Changing a minibinder against an archaeal NYN domain

The starting design is an 81-residue minibinder that lays its second and third helices against a largely helical face of an archaeal NYN domain-containing protein. The binding effects and structures described here are computed and still need experimental testing.

Target sequence: MERVIIFIDNSNIFKGFRKYDIKADYEKLKNVICRDRELNNIFLYEGVVYPISQEKKKWYNGLSKRSGYVIKASFDKIVSSGAIEKKVDIKIAIDMISLAYENSYDTAILVSGDGDFIPVVKKIKELGKKVEVWAFRYSLANKLKEELSVEYVNYIDDILSEIAM

Starting binder sequence: MSKKKKEDLSEIRAELIEALMKDGDLESLVDIIARMENNGYKAEQIDKLFEDIVEFLLELNGFDEFDEEFDDDFDDDDDDN

Backbone model:
């Protein structure tokens, strides 16, 4: 059975959910993305400004306990949104590449349209692993799309009715 | 895990700092991660090194960008005059 790990750049897709006024059910999102494959882990990456609200803590706790998400939140005083996003992007890159070297998956599922991940995608393919991308159409970098066969590019736009709360 | 041929972490750290200071280019970062894995360092060790460096660089950039806002940390009862 194909082993997958899902890496969610949450700030990237949260912007899309807000743009389309959708409140996404992250359990349904997980199930639609994973399909019939073996999910080894699902990581949620997010930069969060202190102090974190009780609502956010409960949301993270629910994702972890009920849906199996591993929360990779960075809790920093915001210096600028770009600095926080770069820190998050680097954490994603470390995990995707390191876990490929450690043979923790057959396919990395990147939930982000950010073209900054192109070097990461190239390296993972060089290591003999597959990369699948899920992103909103407006955010998917053309050059990232070009790194993948069409069957490995998926649009969150097309599943909004399936994952809405 | 013991690899007798581990590359000197101080050199890897210097390269990582230089790469992050120049733009945080993920392409350069990918090469550094690959070298660390090939030298026997695991994801947790790589993440820790990265967190230490990012914290250092954010303090430098934060002081330049938010000097007036972050000076309150130095006024935390340490400055009597």
């Amino acid at each position: 059975m194909e082993r997958v790990i899902i890496f969610i750049d949450n700030s990237n897709i949260f912007k899309g959910f807000r743009k389309y006024d959708i409140k996404a059910d992250y359990e349904k999102l997980k199930n639609v993305i994973c399909r019939d494959r073996e999910l080894n882990n699902i990581f949620l990456y997010e930069g969060v400004v202190y102090p974190i609200s009780q609502e956010k803590k409960k949301w993270y706790n629910g994702l972890s306990k009920r849906s199996g998400y591993v929360i990779k939140a960075s809790f920093d005083k915001i210096v600028s949104s770009g600095a926080i996003e770069k820190k998050v992007d680097i954490k994603i890159a470390i995990d995707m590449i390191s876990l490929a070297y450690e043979n923790s998956y057959d396919t990395a599922i990147l939930v982000s349209g950010d073209g900054d991940f192109i070097p990461v995608v190239k390296k993972i393919k060089e290591l003999g692993k597959k990369v699948e991308v899920w992103a909103f159409r407006y955010s998917l970098a053309n050059k990232l799309k070009e790194e993948l066969s069409v069957e490995y590019v998926n649009y969150i736009d097309d599943i909004l009715s399936e994952i809405a709360m | 895990m013991s690899k007798k041929k581990k590359e000197d972490l101080s050199e890897i750290r210097a390269e990582l700092i230089e790469a992050l200071m120049k733009d945080g280019d993920l392409e350069s970062l990918v090469d550094i991660i690959a070298r660390m894995e090939n030298n026997g360092y695991k994801a947790e060790q790589i993440d820790k090194l990265f967190e230490d460096i990012v914290e250092f660089l954010l303090e430098l950039n934060g002081f330049d960008e938010f000097d007036e806002e972050f000076d309150d940390d130095f006024d935390d009862d340490d400055d009597d005059n």

Binder Leu26, Leu29, Val30, Ile33, Ile46 and Phe50 cover a hydrophobic patch formed by target Ile90, Ile94, Ile97, Pro119 and Val120. At its edges, the backbone of binder Gly24 hydrogen-bonds to target Lys86, binder Glu51 forms salt bridges with target Lys87 and Lys91, and binder Glu37 lies near the like charge of target Glu102. The binder ends in a long acidic tail. Each trial changes the binder and is compared with the parent sequence, the best design up to that point.

Trial 1 makes p.Glu65Gln and p.Glu69Thr, and predicted affinity is essentially unchanged. These positions, in the fourth helix and the following loop, lose their negative charges, but neither has a lasting target contact before or after.

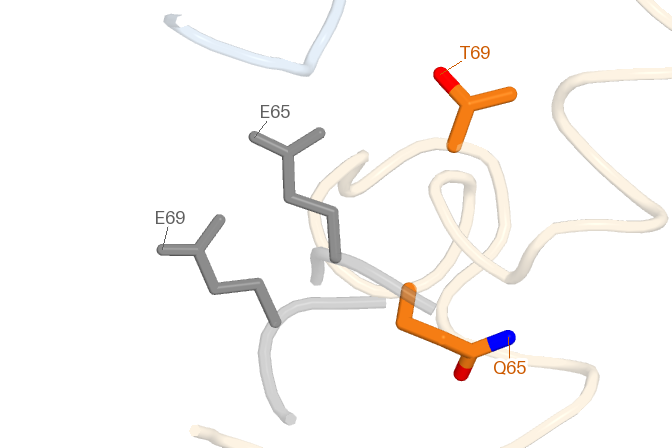
p.Glu65Gln and p.Glu69Thr, with the old binder overlaid on the new pose; old side chains are gray, new ones orange and target residues blue, though none is near enough to appear here. In every panel, a dashed line is a polar contact in that particular model; a bond that most other predictions lack is treated as absent in the text.

Trial 2 combines p.Ala43Pro with p.Glu69Lys, and the modelled interaction stays about as strong. In the third helix, proline trades alanine's backbone hydrogen bond to target Glu102 for contact with target Ser98 and Glu102. Lys69 finds no stable partner. The starting design remains the parent sequence.

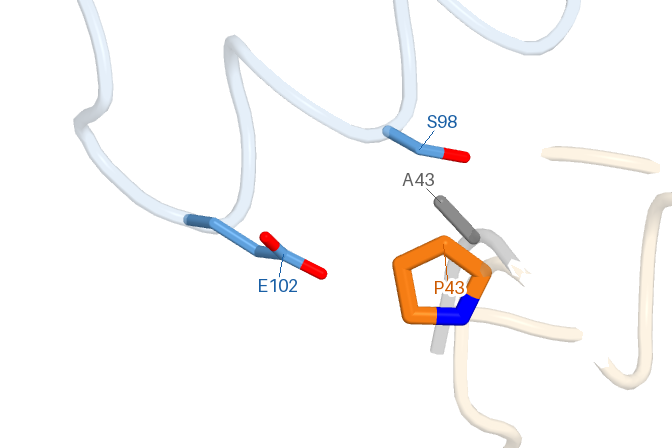
p.Ala43Pro with target Ser98 and Glu102.

Trial 3 introduces p.Leu26Met and p.Asp71Tyr, and predicted affinity rises sharply. In the second helix, Leu26 rests against target Ile90, Asp116, Phe117 and Val120. Methionine keeps Asp116 and Val120 but exchanges the others for Asp89, Ala93 and Pro119. The binder resettles, releasing contacts with target Glu102, while its Asn38 gains a hydrogen bond to target Tyr101. A longer, flexible side chain may fit this pocket better. Tyr71, like the aspartate before it, has no consistent contact, but the changes are not tested separately. Both enter the parent sequence.

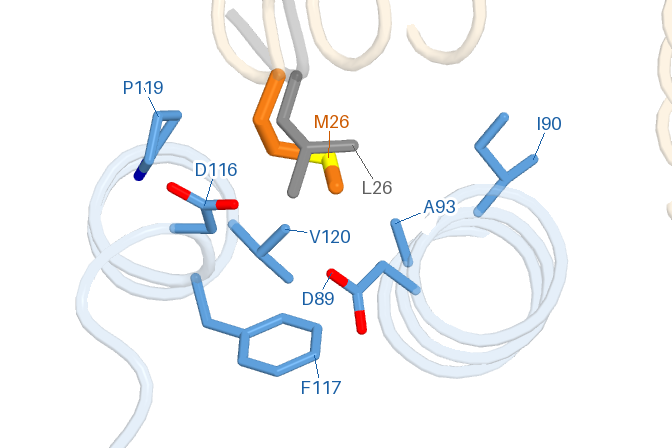
p.Leu26Met among target Asp89, Ile90, Ala93, Asp116, Phe117, Pro119 and Val120.

Trial 4 tests p.Glu68Arg and p.Phe70Glu, with no appreciable effect on predicted affinity. Loop position 68 leans on target Phe75 with either charge, while position 70 swaps a glancing contact with target Asn61 for one with target Ala73. Neither change is kept.

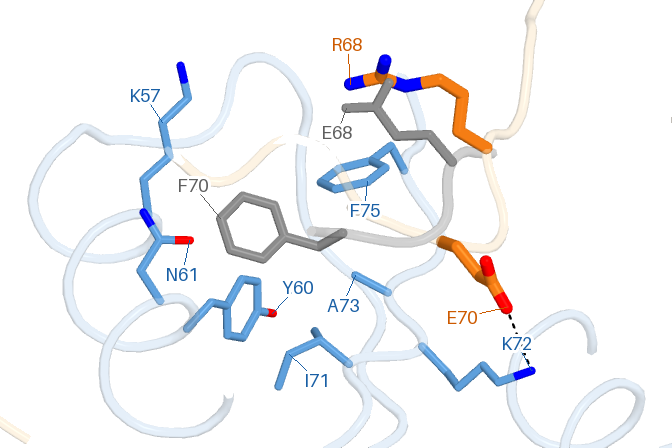
p.Glu68Arg and p.Phe70Glu near target Asn61, Ala73 and Phe75.

Trial 5 pairs p.Glu37Leu with p.Asp79Val, and the modelled interaction gets stronger. In the second helix, Glu37 hydrogen-bonds to target Ser98 and lies against target Tyr101. Leucine gives up the hydrogen bond, stays in contact with both and also reaches target Ile97. Extending the hydrophobic surface plausibly outweighs the lost bond. Tail position 79 has no regular partner in either form, though its contribution cannot be excluded. Both changes are carried forward.

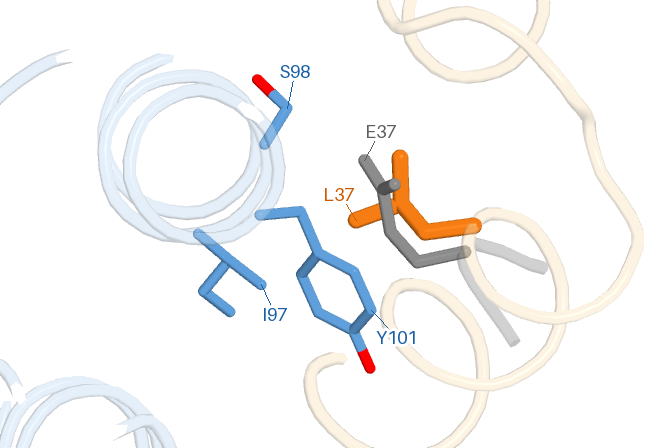
p.Glu37Leu with target Ile97, Ser98 and Tyr101.

Trial 6 makes p.Gly24Ala and p.Ala43Arg, and predicted affinity holds level. Ala24 preserves the loop's backbone hydrogen bond to target Lys86. With the binder sitting differently, Arg43 meets target Ser98 and Leu99 and forms a salt bridge with target Asp95, but also approaches the positive target Lys72. Attraction and repulsion may cancel, and the parent sequence stands.

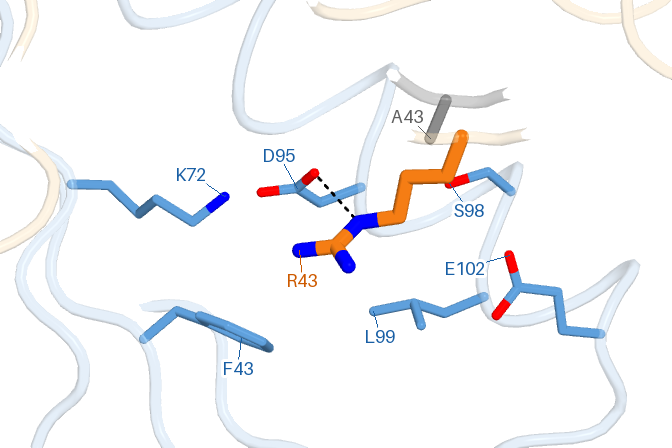
p.Ala43Arg near target Lys72, Asp95, Ser98 and Leu99.

In trial 7, p.Asn61Ala and p.Asp77Glu leave the modelled interaction much as it was. Neither loop position holds on to the target, with the old side chain or the new, and the changes are dropped.

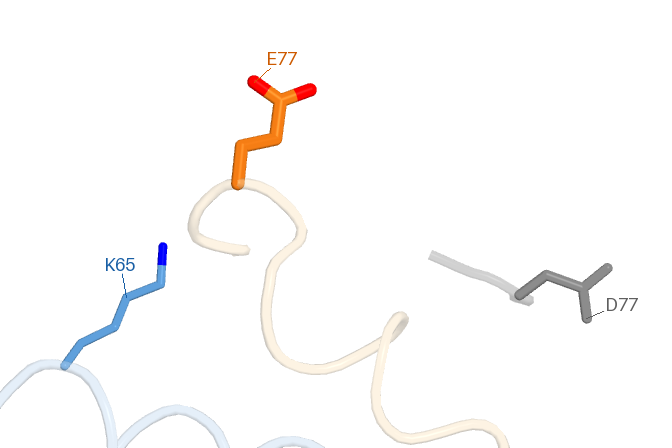
p.Asp77Glu near target Lys65, with the old binder overlaid on the new pose.

Trial 8 introduces p.Asp47Leu and p.Phe74Gly, and predicted affinity is about the same. In the third helix, Asp47 forms a salt bridge with target Lys91, whereas leucine lies against that lysine and target Ile94. Nonpolar contact seems able to stand in for the charge pair. Position 74 is unengaged with or without its ring. Neither change is adopted.

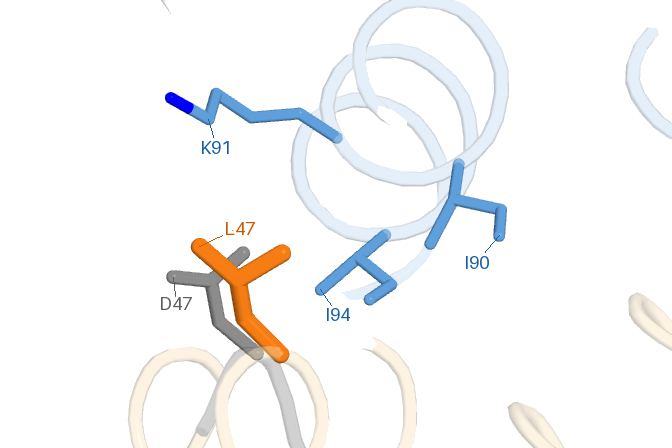
p.Asp47Leu with target Ile90, Lys91 and Ile94.

Trial 9 combines p.Ile33Glu with p.Asp47Leu, and this variant is expected to be a weaker binder. In the second helix, Ile33 covers target Ala93, Ile94 and Ile97. Glutamate loses Ala93 and sets a carboxylate against the isoleucines, which cannot compensate it for shedding water. Leu47 behaves as in trial 8, where it was tolerated, so Glu33 is the likely cause. The parent sequence is retained.

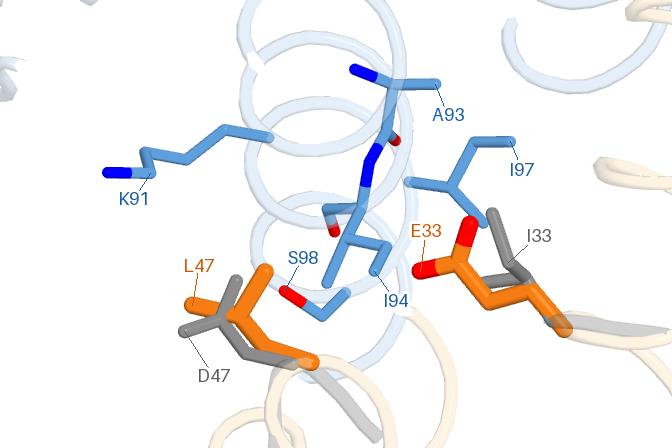
p.Ile33Glu and p.Asp47Leu with target Lys91, Ala93, Ile94 and Ile97.

Trial 10 tests p.Val30Asp and p.Ala43Asn, and predicted affinity falls steeply, with no reliable placement of the binder on the target. Val30, in the second helix, normally nestles among target Ile97, Pro119, Val120 and Lys123, while Ala43 only grazes target Ile94 and Ser98. Since position 43 has accepted proline and arginine, burying a charge at position 30 is the more plausible problem. Both changes are discarded.

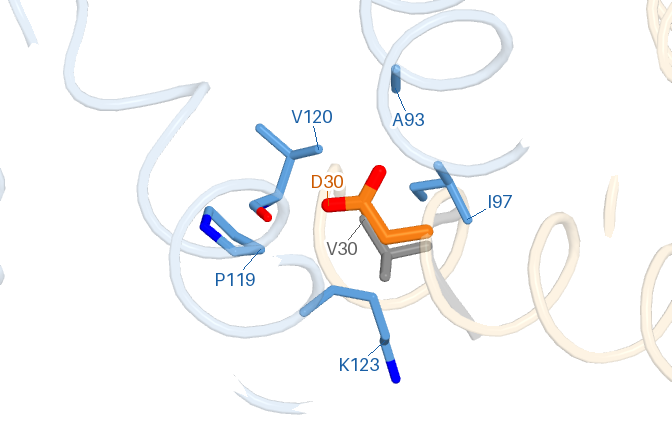
p.Val30Asp with target Ala93, Ile97, Pro119, Val120 and Lys123.

With p.Leu58Trp and p.Phe74Trp, trial 11 shows no real movement in predicted affinity. In the third helix, Trp58 meets target Ala83 just as leucine does, and Trp74 stays unengaged. The extra bulk finds no new partner and is not kept.

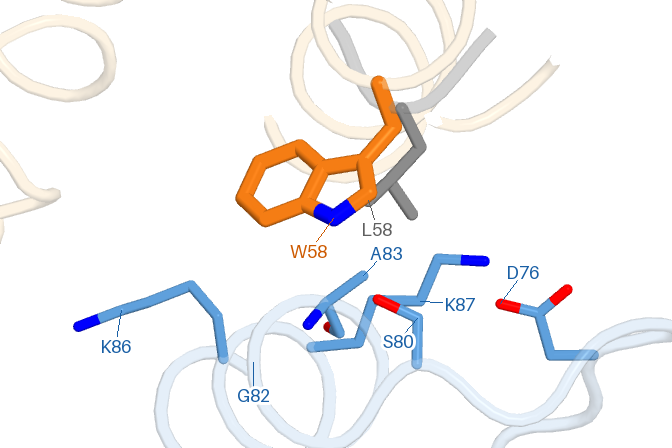
p.Leu58Trp near target Gly82, Ala83, Lys86 and Lys87.

Trial 12 pairs p.Phe70Glu with p.Asp78Tyr, and the modelled interaction is comparable to that of the parent sequence. Both loop positions acquire partners: the backbone of Glu70 hydrogen-bonds to target Ser81, and Tyr78 rests against target Ser53 and Lys56. These contacts do not explain the flat result, though ordering a flexible tail may cost what they return. The pair is set aside.

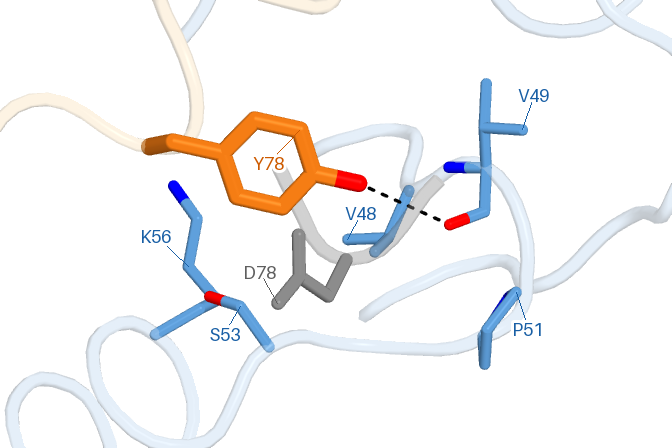
p.Asp78Tyr near target Ser53 and Lys56, with the old binder overlaid on the new pose.

Trial 13 makes p.Ala34Ser and p.Glu55Arg, and predicted affinity neither rises nor falls noticeably. In the second helix, serine skims target Tyr101 and Lys123 as alanine does, and brushes target Ile97. The charge reversal in the third helix involves no persistent contact. The parent sequence stays.

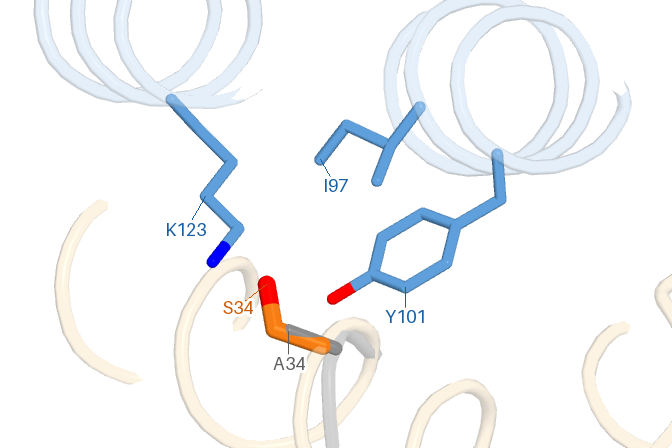
p.Ala34Ser with target Ile97, Tyr101 and Lys123.

In trial 14, p.Glu27Asp and p.Glu55Thr give similar predicted affinity. The shorter acid in the second helix still reaches target Pro119, and position 55 again has no lasting partner. Neither change goes forward.

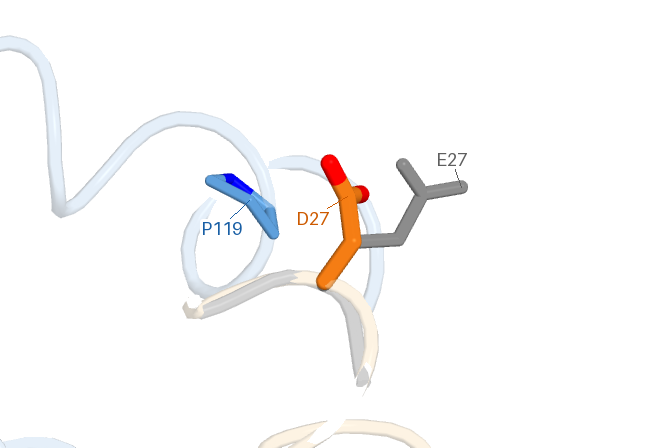
p.Glu27Asp with target Pro119.

Trial 15 brings together p.Met26Tyr, p.Glu27Met, p.Ile46Ala and p.Leu58Tyr, and the modelled interaction gets weaker. Tyr26 gains a hydrogen bond to target Asp89 but loses target Val120, and Ala46 keeps only a faint contact with target Ile94. Met27 still meets target Pro119, while Tyr58 adds target Gly82 to its contact with Ala83. Thinner hydrophobic coverage at positions 26 and 46 is a reasonable explanation, but no single change can be blamed. All are rejected.

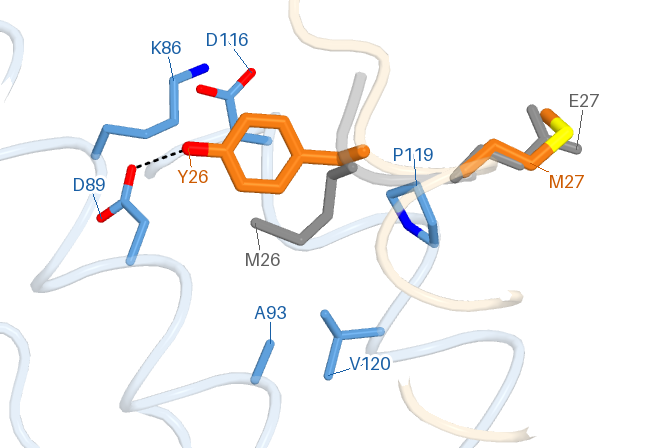
p.Met26Tyr and p.Glu27Met near target Asp89, Asp116, Pro119 and Val120.

Trial 16 introduces p.Leu20Glu and p.Gly24His, and predicted affinity is much lower, leaving the binding arrangement uncertain. Leu20, in the first helix, lightly contacts target Ile90, and a charge there might disturb the interface or the binder's own fold. Position 24 accepted alanine, but histidine may be too bulky for the loop that hydrogen-bonds to target Lys86. Either or both could be responsible, and neither is kept.

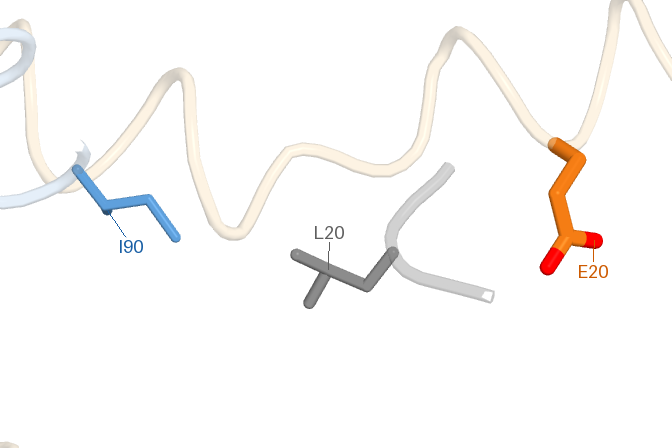
p.Leu20Glu near target Ile90, with the variant overlaid on the earlier design's pose.

Trial 17 combines p.Asp23Gly, p.Ile46Val, p.Asp80Pro and p.Asn81Arg, and the result is expected to be a stronger binder. Gly23 stays in slight contact with target Lys86, and Val46 preserves the contact with target Ile94. In the previously unengaged tip of the tail, Pro80 and the existing Val79 settle against target Trp59, while Arg81 grazes target Lys23. Binder Met26 also regains target Ala93, lost in trial 5. Proline's nonpolar ring suits a tryptophan face and may help, but the gain belongs to the whole set, which is carried forward.

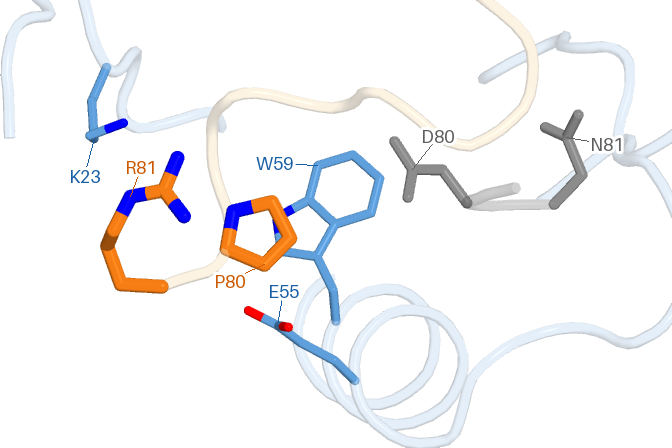
p.Asp80Pro and p.Asn81Arg near target Lys23, Glu55 and Trp59, with the old binder overlaid on the new pose.

The best design overall is that of trial 17, which includes the changes from trials 3 and 5. Its interface is modelled with confidence, and its predicted affinity is far higher than that of the starting design.

Final binder sequence: MSKKKKEDLSEIRAELIEALMKGGDMESLVDIIARMLNNGYKAEQVDKLFEDIVEFLLELNGFDEFDEEFYDDFDDDDVPR

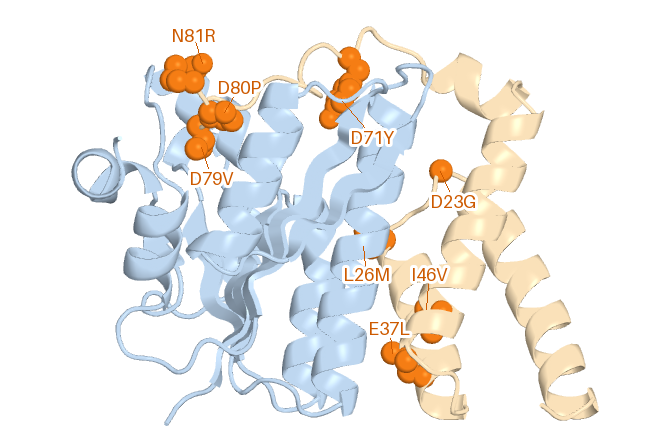
The final complex, with the target pale blue, the binder pale orange and side chains that differ from the start shown as orange spheres.

For this target, the predictions favor continuous hydrophobic coverage of its Ile90, Ala93, Ile94, Ile97, Pro119 and Val120. The binder supplies this with flexible methionine at 26, aliphatic side chains at 29, 30, 33 and 37, valine or isoleucine at 46 and phenylalanine at 50. At the rim, they favor a small residue at binder position 24 bonded through its backbone to target Lys86, binder Asn38 hydrogen-bonded to target Tyr101, and aspartate or leucine at binder position 47 facing target Lys91. Binder Val79 and Pro80 against target Trp59 may add a further anchor, although most other tail changes make little predicted difference.

The predictions argue most clearly against acids at binder positions 30 and 33. With less certainty, because the changes came together, they also disfavor glutamate at 20, histidine at 24, tyrosine at 26 and alanine at 46.